Client: The target is a PKD domain-containing protein from Hymenobacter ginkgonis.

Target sequence: TTSTTLVGSATDADGTISSYTWSQVSGPNTATFSSKTVAVPTISGLAVGNYIFSLVATDNLGLASQPAQVTVSVDQVGVS

Starting nanobody, numbered sequentially: QVQLQESGGGLVQAGGSLRLSCAASGSISSFYEEGWYRQAPGKQRELVAAIDSGGNLDYANSVKGRFTISRDNAANTVYLQMNSLKPEDTAVYYCNVQFYLSPFELRIYWGQGTQVTVSS

Backbone model:
């Protein structure tokens, strides 16, 4: 299985970022996060297919950002 | 649209050497990480060696001191020099390339695999 690192950032929070929330929107299986609450988690268990992940950042006032999407595409290339 | 050309596998006697190559071509805008994985019959695919865009290296403990990963940036080719080969190194070796098309779009490609067989 394939693993990689996702890099999150906040784009519309009004203050200091207090937390992050990652989730998987879609994919051929459920990927494993090292943590769903950090800015830079490792994801593993990736099969061939297309994944969409979502990140929401929450500031110190409890205001959540708009969700940001990150796509990860895993392909097996053919005979060369 | 990304093509991977793996070469360099084959049959070799224990103690011998092989050099694997993985040449990448196609629409690659930014390199993130390349590496070699291997899978022996009945086992899970495992990392052997990886190199990232900053030149940081990662090796499986079982190959440290014997295998060396390197990259030719001009040729978009990653190499795995395998020395002091042992029968337990027998496996299908797969090239893996990871790159970003944009800050929010990561592409991960696997090669078709090349057989390495080490006889005693």

Consultant: All structures and outcomes here are computed, and none has been confirmed by experiment.

Client: What happens with Phe104→Tyr, Leu106→Ser and Tyr109→His, all in the binder's CDR3?

Consultant: The modelled interface deteriorates, so the starting design remains the incumbent. Ser106 keeps the backbone hydrogen bonds to target Thr71 and Ser73 but loses leucine's packing against target Thr4 and Val72. Tyr104 keeps only part of the hydrogen bonding to Thr71, while His109 preserves the contacts with target Asp75 and Val77. Either loss could be responsible.

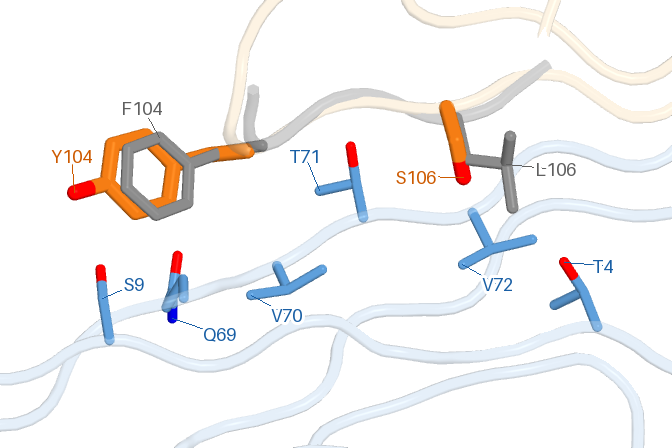
Leu106→Ser and Phe104→Tyr near target Thr4, Thr71 and Val72, with old side chains gray, new ones orange and target residues blue. These views use one predicted model apiece and draw its polar contacts as dashes; some don't hold up in repeat predictions, and the text doesn't count them.

Client: How about Tyr32→Arg in CDR1, with Glu105→Asp and Ile108→Ala in CDR3?

Consultant: This variant underperforms badly in silico, with no reliable binding pose. Tyr32 and Glu105 only graze the target. Ile108, however, nestles among target Thr2, Thr4, Val72 and Val74, and its backbone pairs with target Ser73 and Asp75. Alanine is probably too small to fill that space.

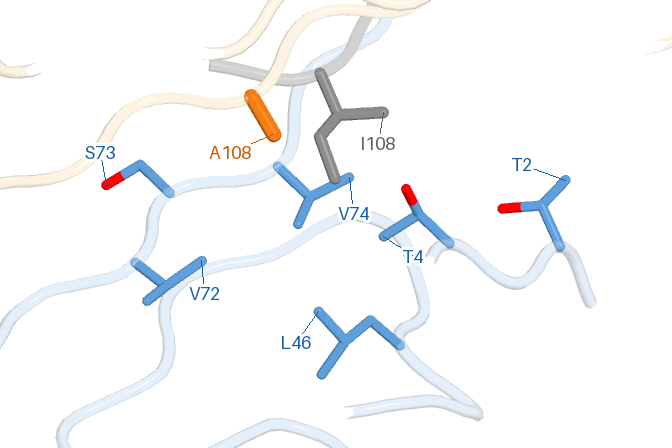
Ile108→Ala beside target Thr2, Thr4, Val72 and Val74.

Client: And Tyr32→Glu, Phe104→Tyr and Ile108→Asp?

Consultant: It is expected to be a much weaker binder, and its placement is again uncertain. Aspartate would bury a charge among the target valines and threonines that surround Ile108. That looks costly, although the other swaps may contribute.

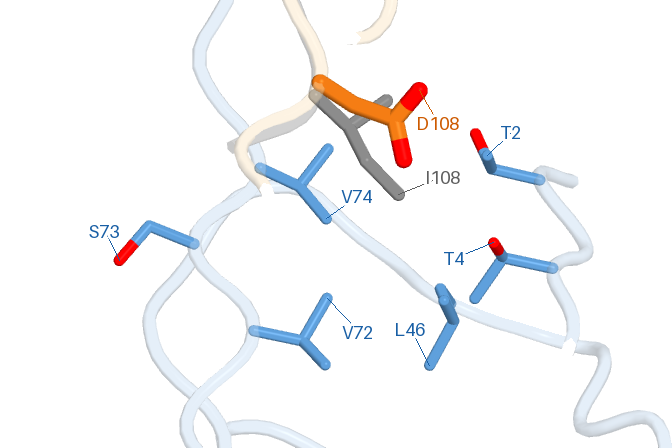
Ile108→Asp, laid onto the incumbent's pose, near target Thr2, Val72 and Val74.

Client: What about two aromatics, Arg107→Trp and Ile108→Phe?

Consultant: The modelled interface deteriorates sharply, leaving no trustworthy pose. Tryptophan replaces an arginine that hydrogen-bonds to target Ser73. Phenylalanine keeps position 108 hydrophobic, but its broad ring may not fit where the branched isoleucine does.

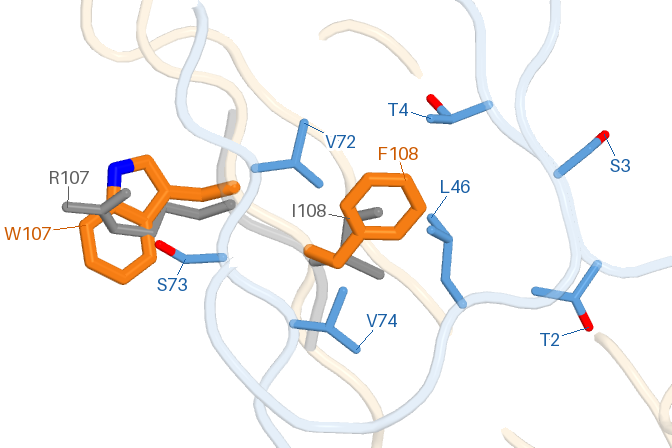
Ile108→Phe and Arg107→Trp beside target Thr2, Val72, Ser73 and Val74.

Client: How do Tyr100→Thr and Leu106→Gln in CDR3 fare?

Consultant: The variant performs about the same in silico, and the incumbent stays. Thr100 gives up a faint contact with target Thr5. Gln106 loses the packing against target Thr4, but still reaches Val72 and hydrogen-bonds to the Thr5 backbone. Binder Arg45 also gains a backbone bond to target Thr1. Position 106 seems to tolerate a polar side chain of sufficient length.

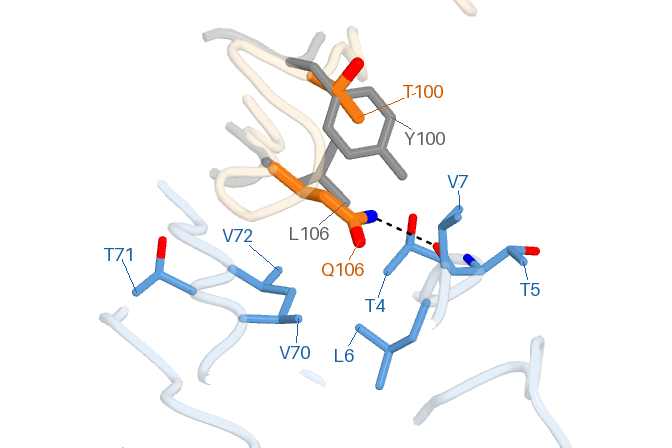
Leu106→Gln and Tyr100→Thr near target Thr4, Thr5 and Val72.

Client: What do Phe104→Arg and Tyr109→Leu do?

Consultant: The modelled interface improves, making this the new incumbent. Arg104 keeps the hydrogen bonds to target Thr71 and adds packing against Val70, plausibly through its long aliphatic stem. Leu109 touches target Asp75 but no longer Val77. Meanwhile, binder Arg107 trades its packing against Ser73 for a salt bridge with Asp75. The credit cannot be assigned to either swap alone.

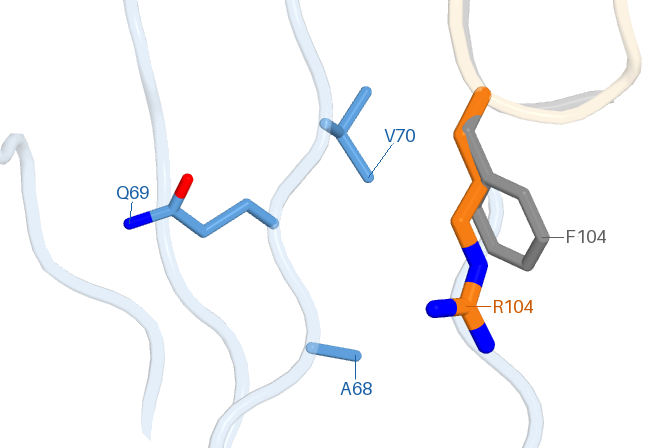
Phe104→Arg beside target Ala68, Gln69 and Val70.

Client: From there, what about Gly54→Asp in CDR2, with Leu106→Ile and Arg107→Ser?

Consultant: Predicted binding is essentially unchanged, so these are not kept. Position 54 has no stable contact either way. Ile106 holds target Val72 but not Thr4, and Ser107 exchanges the Asp75 salt bridge for a glancing contact with Ser73. Binder Tyr32 gains packing against target Thr5, while Leu109 loses Asp75. The salt bridge appears dispensable.

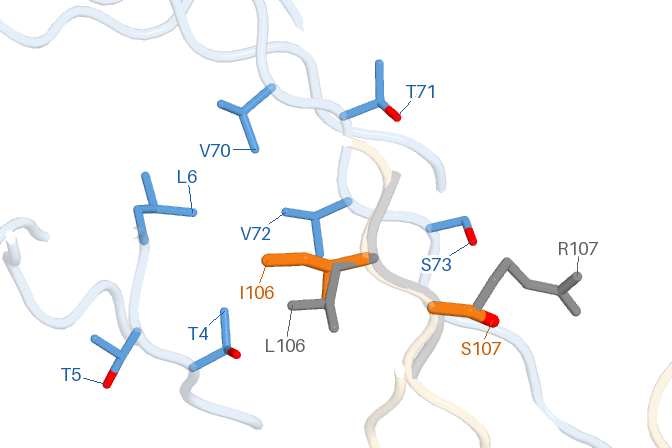
Leu106→Ile and Arg107→Ser near target Thr4, Val72 and Ser73.

Client: And Arg104→Tyr with Leu106→Gly?

Consultant: That variant is expected to be a weaker binder. Tyr104 loses target Val70 and some hydrogen bonding to Thr71. Glycine keeps the backbone pairing but has no side chain to cover target Thr4 and Val72, and it may loosen the strand. A new contact between binder Tyr32 and target Thr5 apparently cannot compensate.

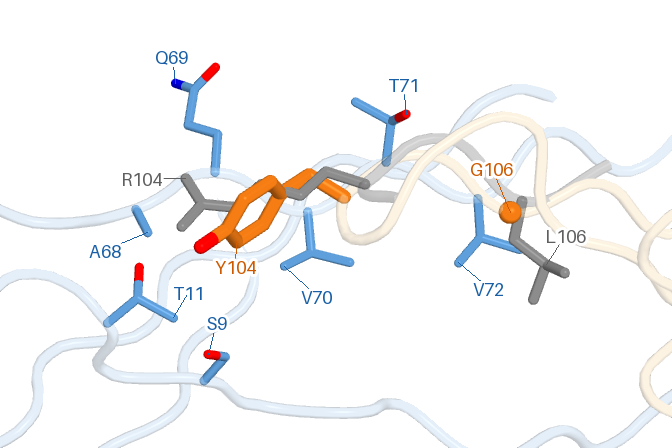
Arg104→Tyr and Leu106→Gly beside target Val70, Thr71 and Val72.

Client: What comes of Leu101→Arg and Leu106→Ile in CDR3?

Consultant: The modelled interface holds roughly level, and the incumbent stands. Neither residue at 101 engages the target consistently. Ile106 again retains target Val72 without Thr4, and binder Arg104 sheds a hydrogen bond to Thr71. Leucine and isoleucine look about equally suitable at 106.

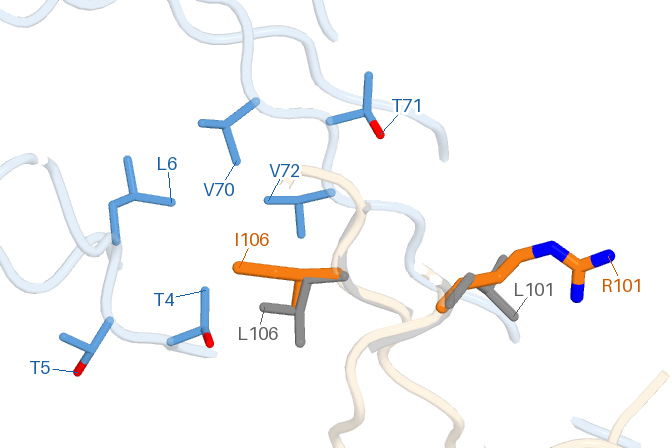
Leu106→Ile and Leu101→Arg, shown with target Thr4, Thr71 and Val72.

Client: How about Tyr100→Trp, Arg104→Asn and Arg107→Pro?

Consultant: In silico it underperforms by a wide margin, with no dependable pose. Tyr100 only brushes target Thr5 and Val7, whereas the arginines supply the Val70 contact and the Asp75 salt bridge. Proline could also distort the backbone between binder residues 106 and 108, which both pair with the target strand, but its effect is not isolated.

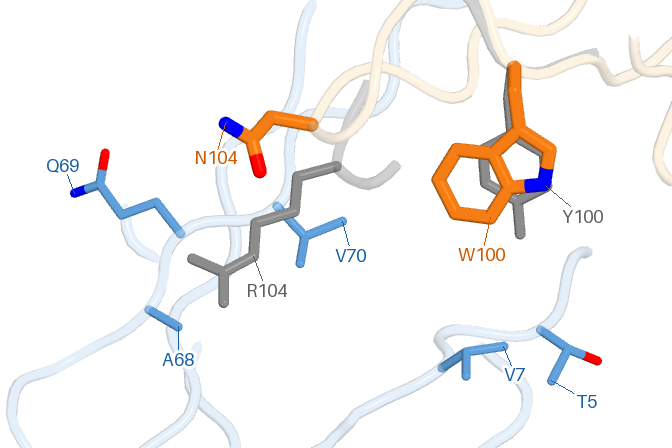
Arg104→Asn and Tyr100→Trp, laid onto the incumbent's pose, near target Thr5, Val7 and Val70.

Client: What about Phe31→Leu in CDR1, with Leu106→Ile and Arg107→Ser?

Consultant: This one outperforms the incumbent in silico and replaces it. Ile106 and Ser107 behave as before, keeping target Val72 and dropping the salt bridge. Binder Gln3 gains a hydrogen bond to the target Gly78 backbone, while Arg104 loses one to Thr71 and Leu109 leaves Asp75. The same pair was neutral alongside Gly54→Asp, which suggests that the accompanying swap matters. Yet neither position 31 nor 54 makes steady contact, so the contacts don't explain why.

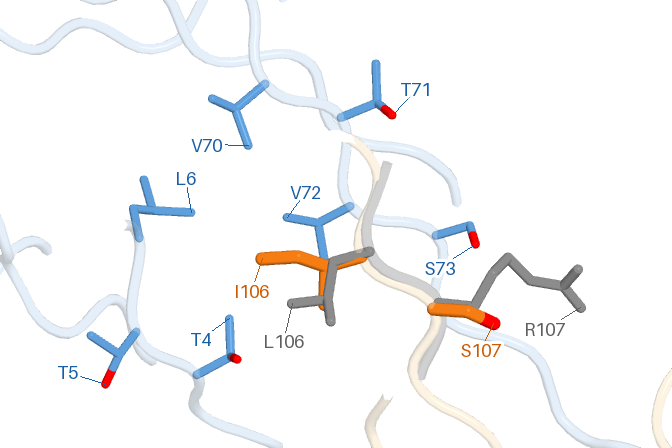
Leu106→Ile and Arg107→Ser beside target Thr71, Val72 and Ser73.

Client: And Leu31→Phe, Arg104→Leu and Leu109→Tyr?

Consultant: The modelled interface deteriorates. Phe31 stays clear of the target, and Leu104 keeps its backbone bond to target Thr71 but misses Val70. Tyr109 touches target Asp75 as well as Val77, which Leu109 now contacts, but the bond from binder Gln3 to Gly78 disappears. Hydrophobicity alone does not seem to reproduce arginine's contact at 104.

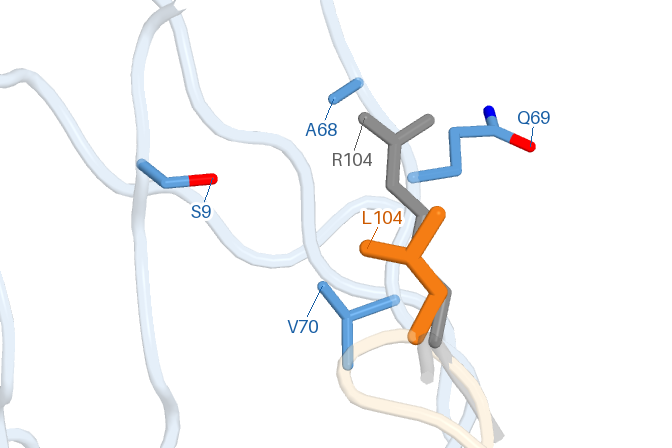
Arg104→Leu near target Gln69 and Val70.

Client: What happens with Asn96→His and Ser107→Lys in CDR3?

Consultant: A weaker binder is expected. His96, like asparagine, only skims the target around Thr2. Lys107 gains a hydrogen bond to target Ser73 and a salt bridge with Asp75, but binder Gln3 and Gln112 both lose their bonds to the target Gly78 backbone. The local gain may come at the expense of those framework contacts.

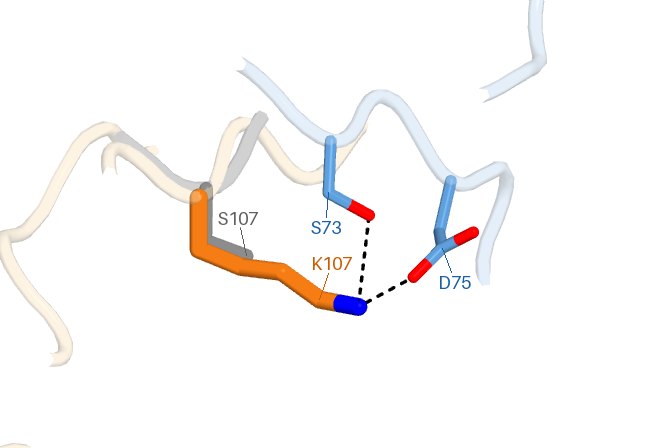
Ser107→Lys beside target Ser73 and Asp75.

Client: How do Ser107→Arg and Leu109→Tyr compare with the incumbent?

Consultant: They underperform in silico. Arg107 rests against target Ser73, Tyr109 contacts Asp75 in place of Val77, and binder Arg104 finds a salt bridge with target Asp12. Once more, though, both framework glutamines let go of Gly78, which may outweigh the additions.

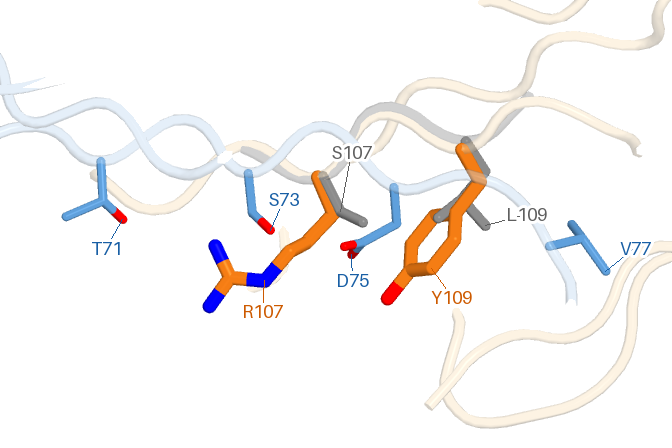
Leu109→Tyr and Ser107→Arg near target Ser73, Asp75 and Val77.

Client: What about Arg104→Asp with Ile108→Asn?

Consultant: It is expected to be a far weaker binder, and no convincing pose emerges. Aspartate lacks the long stem that can reach target Val70. Asparagine is near isoleucine in size, but puts a polar amide against target Val72 and Val74, probably a poor match.

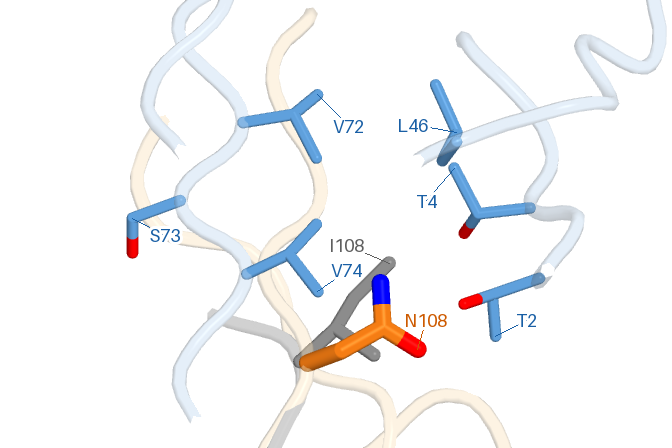
Ile108→Asn, laid onto the incumbent's pose, among target Thr2, Thr4, Val72 and Val74.

Client: And Tyr100→Gln with Ser107→Arg?

Consultant: Here the modelled interface deteriorates. Gln100 loses the light contacts with target Thr5 and Val7. Arg107 lies against Ser73 and forms the Asp75 salt bridge, yet binder Gln3 and Gln112 again lose target Gly78. That loss accompanies each long, positive side chain tried at 107 on this incumbent, hinting at a shared cause.

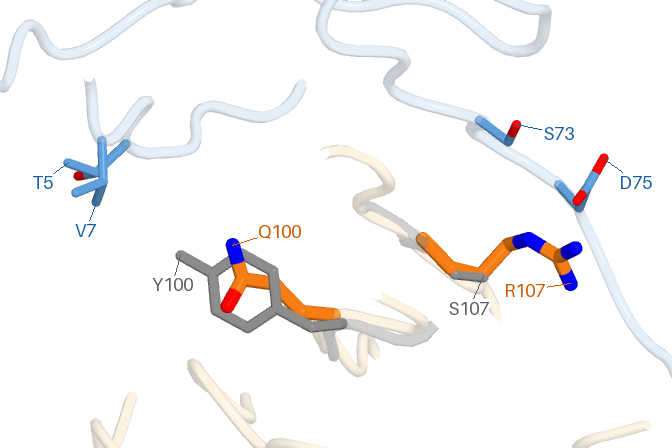
Ser107→Arg and Tyr100→Gln, shown with target Thr5, Val7, Ser73 and Asp75.

Client: What do Ser107→Thr and Ile108→Gln give?

Consultant: The variant underperforms severely in silico and cannot be placed reliably. Threonine is a modest change to a residue that hardly meets target Ser73. The likelier cause is glutamine, whose flexible, polar side chain is ill suited to isoleucine's niche against target Val72 and Val74.

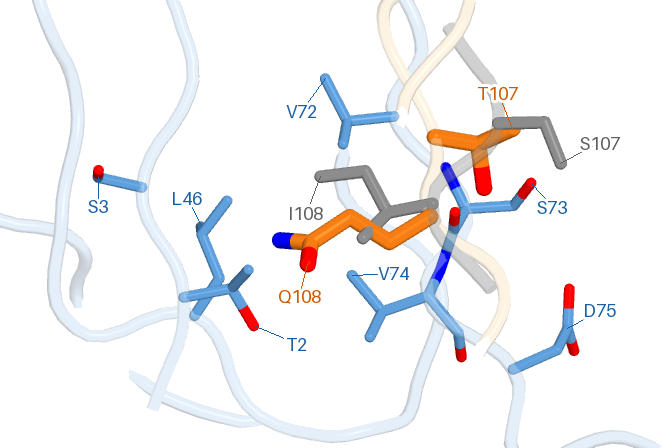
Ile108→Gln and Ser107→Thr, laid onto the incumbent's pose, near target Val72, Ser73 and Val74.

Client: How about Ser107→Tyr and Ile108→Ser?

Consultant: The modelled interface deteriorates drastically, with the pose unresolved. Tyrosine adds bulk near target Ser73, while serine is too small and polar to replace isoleucine's packing against Thr2, Thr4, Val72 and Val74. The partner swaps vary, but replacing Ile108 keeps bringing the same collapse.

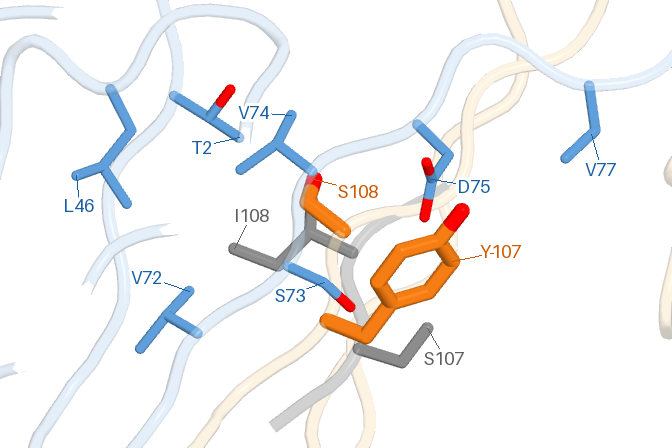
Ile108→Ser and Ser107→Tyr, laid onto the incumbent's pose, beside target Thr2, Val72, Ser73 and Val74.

Client: And Tyr32→Ile with Glu105→His?

Consultant: This variant is expected to be a stronger binder and becomes the incumbent. Where glutamate only grazes target Thr71, His105 lies against Thr71 and Ser73 and hydrogen-bonds to Ser73. A polar ring plausibly suits these small hydroxyl-bearing residues. Ile32 gives up tyrosine's hydrogen bond to target Thr5, and binder Gln3 and Arg104 lose Gly78 and Val70 respectively. Histidine is the apparent source of the gain, though it is never tried alone.

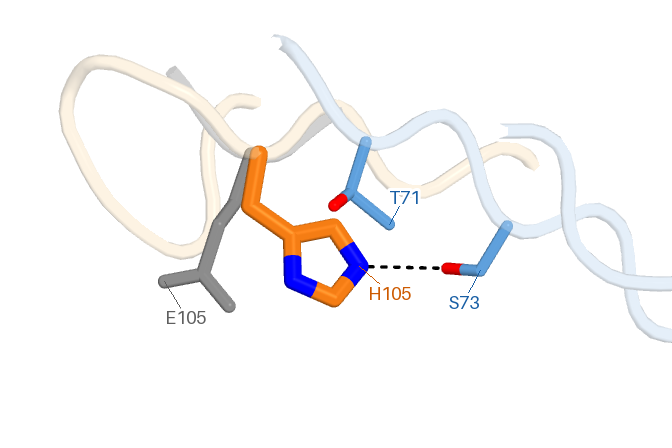
Glu105→His beside target Thr71 and Ser73.

Client: Which design comes out best overall?

Consultant: That last one, whose modelled interface is confident and far better than the starting design's. It carries Phe31→Leu, Tyr32→Ile, Phe104→Arg, Glu105→His, Leu106→Ile, Arg107→Ser and Tyr109→Leu.

Final sequence: QVQLQESGGGLVQAGGSLRLSCAASGSISSLIEEGWYRQAPGKQRELVAAIDSGGNLDYANSVKGRFTISRDNAANTVYLQMNSLKPEDTAVYYCNVQFYLSPRHISILWGQGTQVTVSS

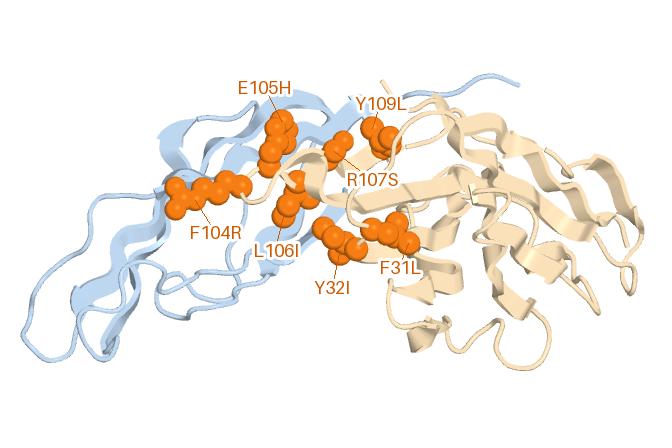
The whole final complex, with the target pale blue, the binder pale orange and side chains that differ from the start as orange spheres.

Client: So what does this target want from a binder?

Consultant: The predictions favor a binder strand running alongside the target from Thr71 to Val77, paired through the backbones of binder residues 104, 106, 108 and 110. Ile108 appears to be the anchor, filling the space among target Thr2, Thr4, Val72 and Val74. Every variant with a smaller, polar, charged or aromatic residue there loses its pose, though always alongside other swaps.

They also favor arginine at 104, histidine at 105 facing target Thr71 and Ser73, and enough side chain at 106 to reach Val72, as leucine, isoleucine and glutamine provide. The best design has a small serine at 107 and leucine at 109 against target Val77. Binder Gln98 hydrogen-bonds to target Ser3 and Thr4, while framework Leu4, Trp110, Gly111 and Gln112 hold the target's ends, although swaps never test these positions.

The predictions argue against replacing Ile108, and more tentatively against glycine or serine at 106 and proline within the pairing strand. They also discourage chasing target Asp75 with a positive residue at 107, since an added salt bridge need not improve the modelled interface as a whole.